How could a small helical protein cover exposed hydrophobic side chains while also accommodating the charged ones around them? That was the problem posed by this site on a putative odorant-binding protein from Triatominae, where methionine, leucine and tyrosine lay among lysines and acidic residues. All structures and binding outcomes here were predicted by a computer model, and none was measured.

The target sequence: MFLYTLFFVTHIVYMTNAVIDVGKLTTKSEVLETEKKTMEDCLNKAGLKYTMLKDHLNGQTPEATKELKCVLGCYTEELGYVKDKKTQWHVIEMVHQIEYKTEENLEKGSQILKNCKTIVPEVAVDTCDAGYALYTCYMKQAIKVDLHP

The starting minibinder, 92 residues long: EDEDEELSDEEYEEIYEILEEAAEEILEELAEDFDLDEEQIERAEDVIEDAIEDFIKEKAASGDDDDDDFERRLRKFKFYLFWPLLFLIDDQ

A model of the two together, with the target as the first chain:
């Protein structure tokens, strides 16, 4: 095994855990299936149900538990939207190009990211905080511009 | 009175129709993307009905009701409806 081959393979594995799941996807349904499966897996690992996440995000339970934040950390990191406590804006932009086909929706997606780049910390305290900050900002901006997946 | 915010019959029907039309658009998009069968569509209609009922309960409970609030609630409704519908796709 060559040393540079091992380094390259290790680097690709980290990138392809994020990028194969996202960068090899070619259709909206493939993206949505991947996101769905990732959310289900992260909820199951935490022993939480989607309704607990929904109730907090909808304002019915105003305080986020650490477990709930870590579900969003797990979700965003597994998809490659978060890496090393930092939002991967370029990955999200690539996903938008797959998810949205109209100029209107692509423009809405661009506006979400433009706004969230000014709100989401450049480096979070940990992955749970990174995922929570990204997801909640994205959700609030998506609702504001009337964009659903 | 508090009951102005609890919805007249005409308000209930208008709100229900707006929500149903928005939800059906989302369902149509998912049906195109995932090739949904009739059983999945029927279960999705149940999810939509539950989501509409939840919206109406939240609106009634809020007591706040300018038109801007309704528009924000409608956008939230559309956003939050997506995940329960998406979860139906692998549940065959």
């Amino acid at each position: 095994m060559f040393l540079y081959t091992l380094f390259f393979v290790t680097h690709i594995v980290y990138m392809t855990n994020a990028v194969i799941d996202v960068g090899k996807l070619t259709t909206k349904s493939e993206v949505l299936e991947t996101e769905k499966k990732t959310m289900e897996d992260c909820l199951n690992k935490a022993g939480l149900k989607y309704t607990m996440l929904k109730d907090h995000l909808n304002g019915q339970t105003p305080e986020a538990t650490k477990e709930l934040k870590c579900v969003l950390g797990c979700y965003t990191e597994e998809l490659g939207y978060v890496k090393d406590k930092k939002t991967q804006w370029h990955v999200i932009e690539m996903v938008h190009q797959i998810e949205y086909k109209t100029e209107e929706n692509l423009e809405k997606g661009s506006q979400i990211l433009k706004n969230c780049k000014t709100i989401v910390p450049e480096v979070a305290v940990d992955t749970c905080d990174a995922g929570y900050a990204l997801y909640t900002c994205y959700m609030k901006q998506a609702i504001k511009v009337d964009l659903h997946p | 009175e508090d009951e102005d915010e609890e919805l007249s019959d005409e308000e209930y029907e208008e709100i229900y129709e707006i929500l149903e039309e928005a939800a059906e658009e989302i369902l149509e998009e998912l049906a195109e993307d995932f090739d949904l069968d009739e059983e999945q569509i029927e279960r999705a209609e149940d999810v939509i009905e539950d989501a509409i009922e939840d919206f109406i309960k939240e609106k009634a409970a809020s007591g706040d009701d300018d038109d801007d609030d309704f528009e924000r609630r409608l956008r939230k409704f559309k956003f939050y409806l997506f995940w329960p519908l998406l979860f139906l796709i692998d549940d065959q």

The binder met the target mainly through its third helix, with some help from the first. Each mutant was compared with the parent sequence, meaning the best design up to that point.

## Mutant 1: L36W and F79Y

Binder Leu36, in a loop, made no lasting contact, while Phe79 in helix 3 rested against target Met139, Ala142, Ile143 and Pro149. With L36W and F79Y, predicted affinity was higher, and this became the parent sequence. Tyr79 kept the same partners and Trp36 stayed off the target, so the contacts did not explain the gain.

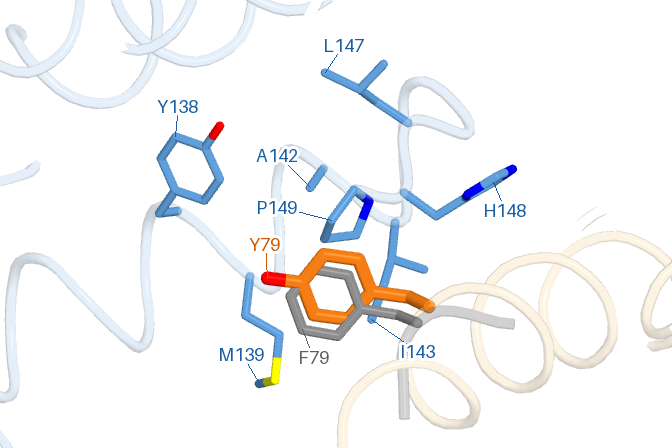
F79Y, old side chain gray and new orange, with target residues including Met139, Ala142, Ile143 and Pro149 in blue. Throughout, dashed lines are the polar contacts of just the one model drawn; the text follows the consensus of the predictions, so the two can differ.

## Mutant 2: D33S

D33S removed a helix 1 aspartate that formed a salt bridge with target Lys28. Predicted binding was essentially unchanged, and the parent sequence stayed. The serine touched target Ser29 instead. The bridge seemed dispensable, as exposed ion pairs often are when water competes for both charges.

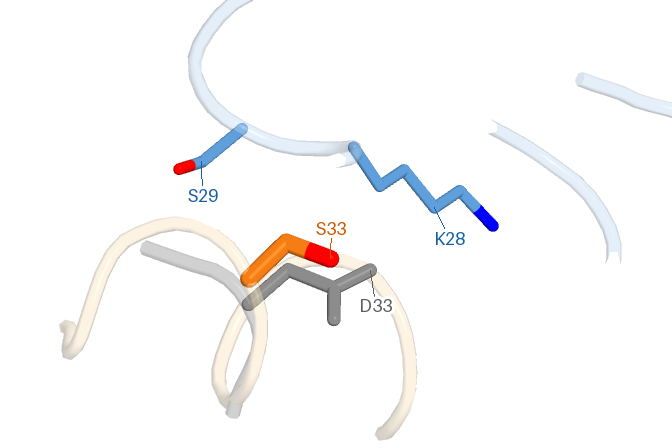
D33S beside target Lys28 and Ser29.

## Mutant 3: D33E, K78R and L86R

Binder Asp33 and Lys78 paired with target Lys28 and Asp146, respectively, and Leu86 in helix 3 lay against target Leu32 and Lys36. Combining D33E, K78R and L86R gave a large predicted loss, and the mutant was dropped. The new glutamate hydrogen-bonded to target Ser29, binder Arg78 preserved the bridge, and Arg86 paired with target Glu35. Trading nonpolar contact for charge at position 86 may have been costly, though that change was not isolated.

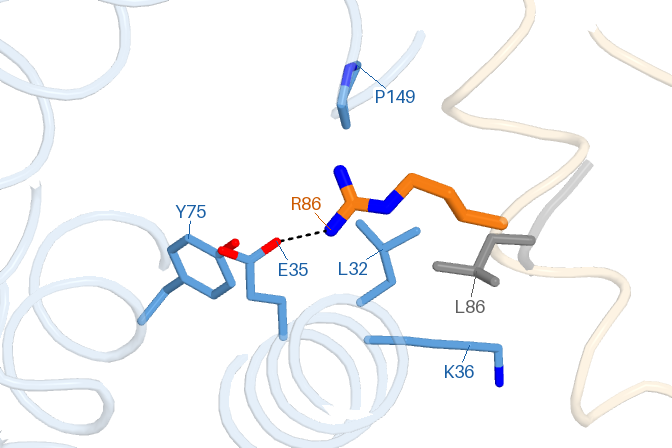
L86R among target Leu32, Glu35 and Lys36.

## Mutant 4: R75Y

R75Y replaced a helix 3 arginine that touched target Ile143 and Asp146 and hydrogen-bonded to the Ile143 backbone. The mutant underperformed in silico and was set aside. Tyrosine kept both neighbours but lost the hydrogen bond, which suggested that arginine's long reach to the backbone mattered.

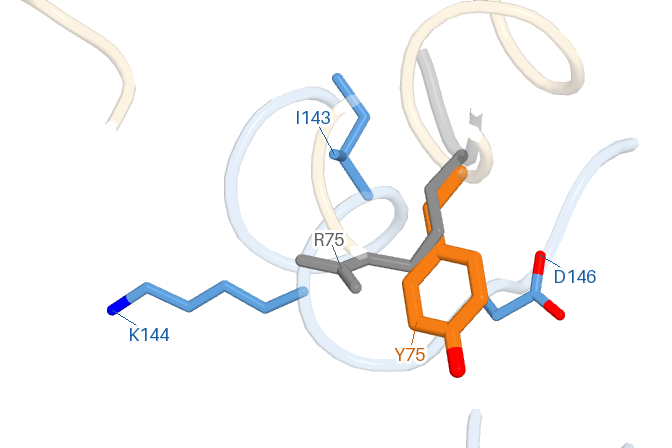
R75Y with target Ile143, Lys144 and Asp146.

## Mutant 5: Y80V

Binder Tyr80, in helix 3, leaned on target Asn58. Y80V left predicted affinity about level and was not adopted. Valine only grazed the target, while binder Lys76 picked up target Asn58 and binder Ile89 reached target Lys36. Those contacts may have compensated for the missing ring.

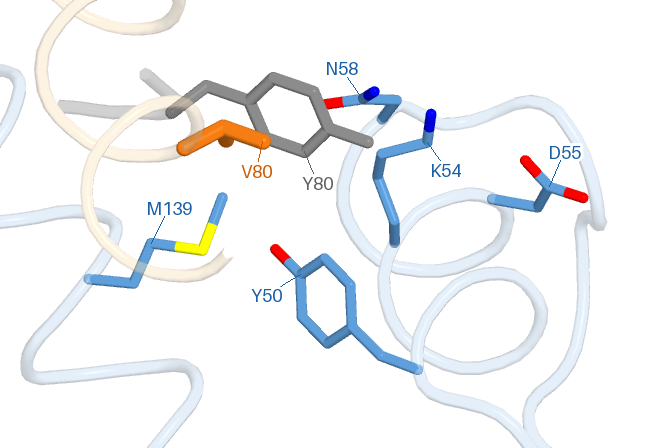
Y80V near target Tyr50, Lys54, Asn58 and Met139.

## Mutant 6: I26K, R72M and K78F

I26K altered a helix 1 contact with target His148, R72M a glancing contact with target Ile143, and K78F the salt bridge to target Asp146. Together they were predicted to diminish binding sharply and were discarded. Binder Lys26 hydrogen-bonded to the backbone of target Pro149 but sat near the target's positive Lys28. Binder Met72 remained peripheral, and Phe78 found no steady partner. Charge repulsion and the lost bridge were both plausible causes.

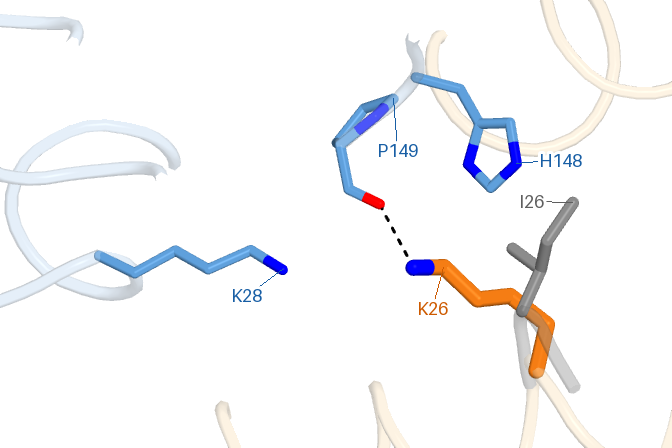
I26K alongside target Lys28, His148 and Pro149.

## Mutant 7: E11Q, D33L and Y79L

Binder Glu11 lay off the interface, Asp33 paired with target Lys28, and Tyr79 covered the patch around target Met139 and Ile143. E11Q, D33L and Y79L brought a predicted gain, and all three entered the parent sequence. Binder Leu33 now lay against target Lys28, while binder Glu29 took over the salt bridge. Leu79 met target Met139, Ile143 and His148. Engaging both the lysine's hydrocarbon stem and its charge may have helped, but no single change could be credited.

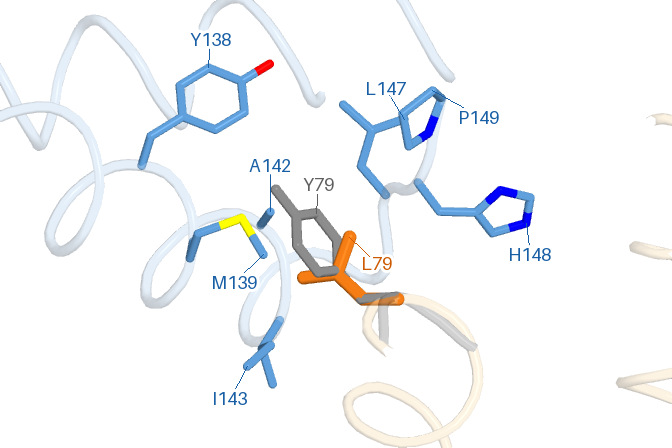
Y79L facing target Met139, Ile143 and His148.

## Mutant 8: R75I

Binder Arg75 now hydrogen-bonded to the backbones of target Ile143 and Lys144. With R75I, predicted affinity was lower, so arginine stayed. Isoleucine still touched target Ile143 and Asp146, but its side chain could donate no hydrogen bond. As with tyrosine, simple contact appeared to be an inadequate substitute.

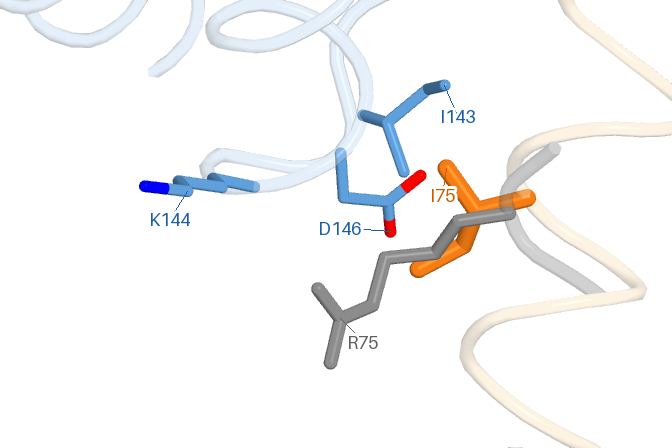
R75I next to target Ile143, Lys144 and Asp146.

## Mutant 9: R75Y, K76D and Q92N

R75Y removed that same backbone-binding arginine, K76D replaced a lysine resting on target Ile143, and Q92N shortened a terminal residue that brushed target Glu33. This mutant underperformed badly in silico and was rejected. The new tyrosine touched only target Asp146, the aspartate stayed on Ile143, and the asparagine had no lasting partner. Binder Tyr80 also left target Leu57 and Met139. The loss exceeded that of R75Y alone, perhaps because of the charge reversal at position 76, although the parent sequence also differed.

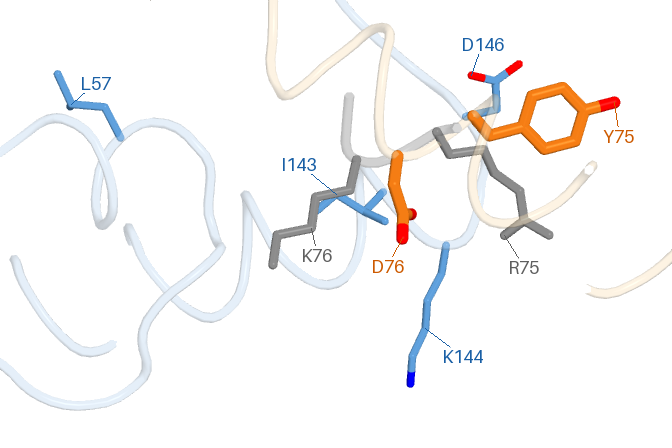
R75Y and K76D with target Leu57, Ile143, Lys144 and Asp146.

## Mutant 10: E58D

E58D shortened a helix 2 glutamate that only just reached target Asn58. The change was neutral in silico and was not kept. Aspartate made no steady contact, so the original one had probably contributed little.

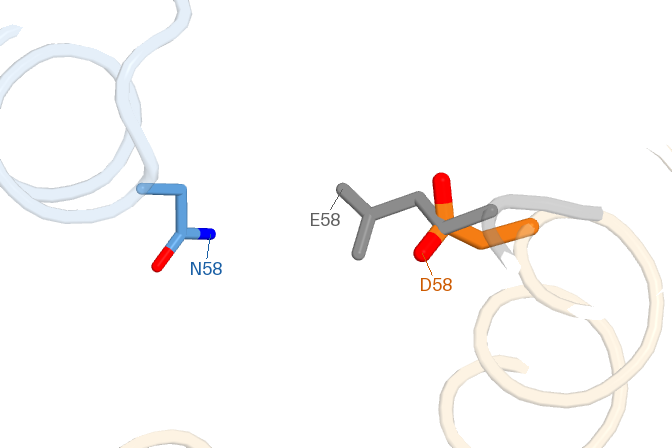
E58D and target Asn58.

## Mutant 11: E29G, L86N and L88I

Binder Glu29 bridged to target Lys28, Leu86 touched target Lys36, and Leu88 had no regular partner. Predicted affinity was far lower after E29G, L86N and L88I, and the parent sequence stood. The bridge vanished and the binder shifted on the target, although Asn86 still met Lys36 and bonded to it through its backbone. Glycine may have loosened helix 1, or polar asparagine may have suited position 86 poorly.

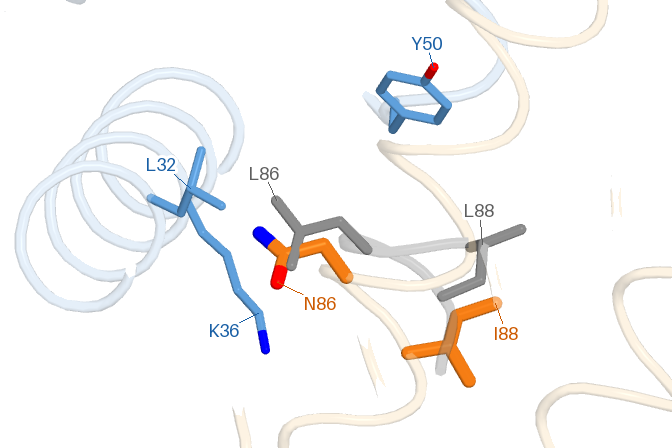
L86N and L88I near target Leu32, Lys36 and Tyr50.

## Mutant 12: F87M

Binder Phe87, late in helix 3, sat against target Lys36, Met39, Glu40 and Tyr50. F87M was predicted to boost binding and was carried forward. Methionine kept those partners, while binder Ile26, Trp83 and Leu86 gained contacts with target His148, Leu57 and Leu32, respectively. A flexible hydrophobic chain probably let the surfaces settle together better than the rigid ring had.

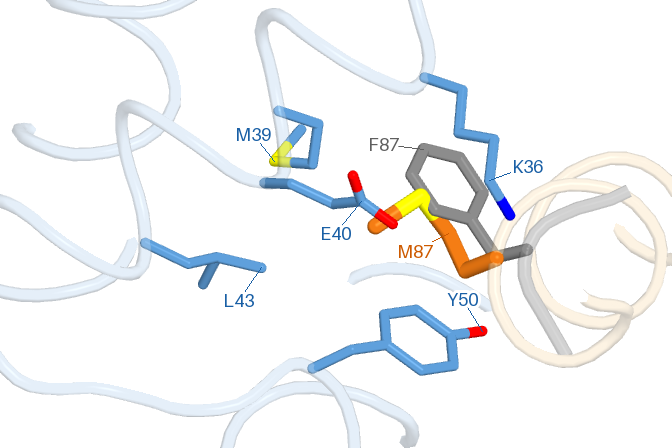
F87M among target Lys36, Met39, Glu40 and Tyr50.

## Mutant 13: E58Q and D91I

E58Q neutralized a binder residue that was now out of contact, and D91I replaced a tail aspartate that skimmed target Glu33. Predicted binding hardly moved, and neither was retained. Gln58 stayed free, while Ile91 settled against target Glu33 and Lys36. Hydrogen bonds lost by binder Arg75 and Lys76 may have offset the added contact.

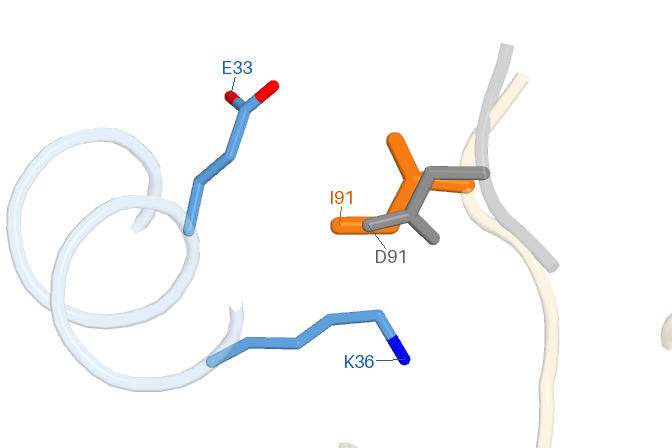
D91I beside target Glu33 and Lys36.

## Mutant 14: K76A, L79Y and W83V

Binder Lys76 hydrogen-bonded to the backbone of target Gly59, and Leu79 covered the target's Met139 patch. Binder Trp83 nestled among target Met39, Tyr50, Leu57 and Tyr75 and hydrogen-bonded to Tyr135. K76A, L79Y and W83V produced a predicted loss and were abandoned. Alanine lost Gly59, tyrosine added target Pro149, and valine held none of tryptophan's contacts. Removing the large indole seemed the likeliest cause, though it was not tested alone.

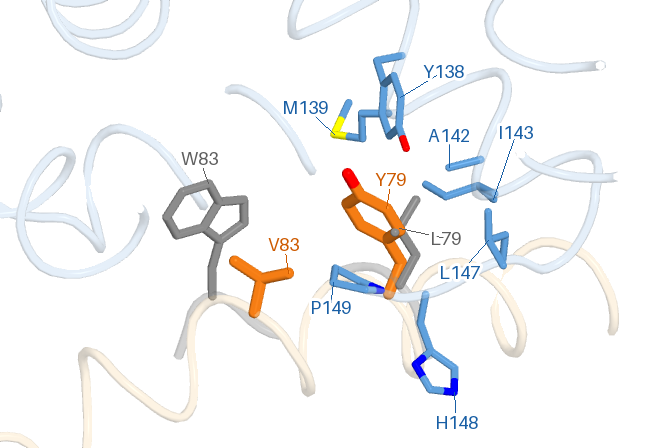
L79Y and W83V with target Met139, Ile143, His148 and Pro149.

## Mutant 15: L79Y and D91I

L79Y again replaced the leucine on target Met139, Ala142, Ile143 and His148, this time with D91I at the fringe near target Glu33. Predicted affinity was about the same, leaving the parent sequence in place. Tyrosine kept those partners except His148, and isoleucine reached target Glu33 and Lys36. Tyr79 thus appeared tolerable, pointing to K76A or W83V for the preceding loss.

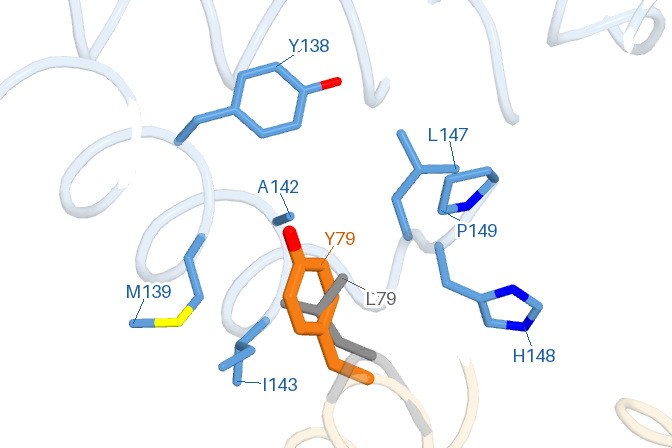
L79Y against target Met139, Ala142 and Ile143.

## What the predictions favored

The best design was mutant 12, which carried E11Q, D33L, L36W, F79L and F87M and far outperformed the starting binder in silico.

Its sequence: EDEDEELSDEQYEEIYEILEEAAEEILEELAELFDWDEEQIERAEDVIEDAIEDFIKEKAASGDDDDDDFERRLRKFKLYLFWPLLMLIDDQ

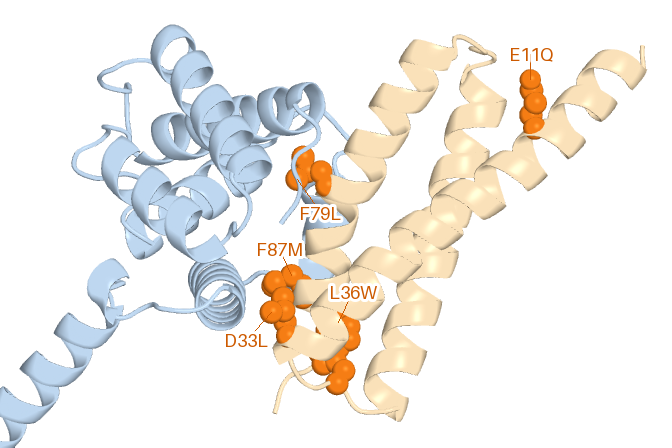
The final complex, with the target pale blue, the binder pale orange and side chains that differ from the start as orange spheres.

The predictions favored a hydrophobic face on binder helix 3. It had leucine or tyrosine at position 79, probably a large tryptophan at 83 and leucine at 86, and methionine in preference to phenylalanine at 87. Beside that face, they favored arginine at 75, able to hydrogen-bond to the target backbone. The evidence was clearest for positions 75 and 87, which were changed alone.

Combined changes suggested keeping binder Lys76 and Lys78, the latter opposite target Asp146, and meeting target Lys28 with an acid at 29 and a nonpolar side chain at 33. Binder positions 58, 80 and 91 tolerated the substitutions tried. The predictions argued against replacing Arg75 with tyrosine or isoleucine and, less certainly, against a positive charge at 26, an acid at 76, a small residue at 83 or a polar one at 86.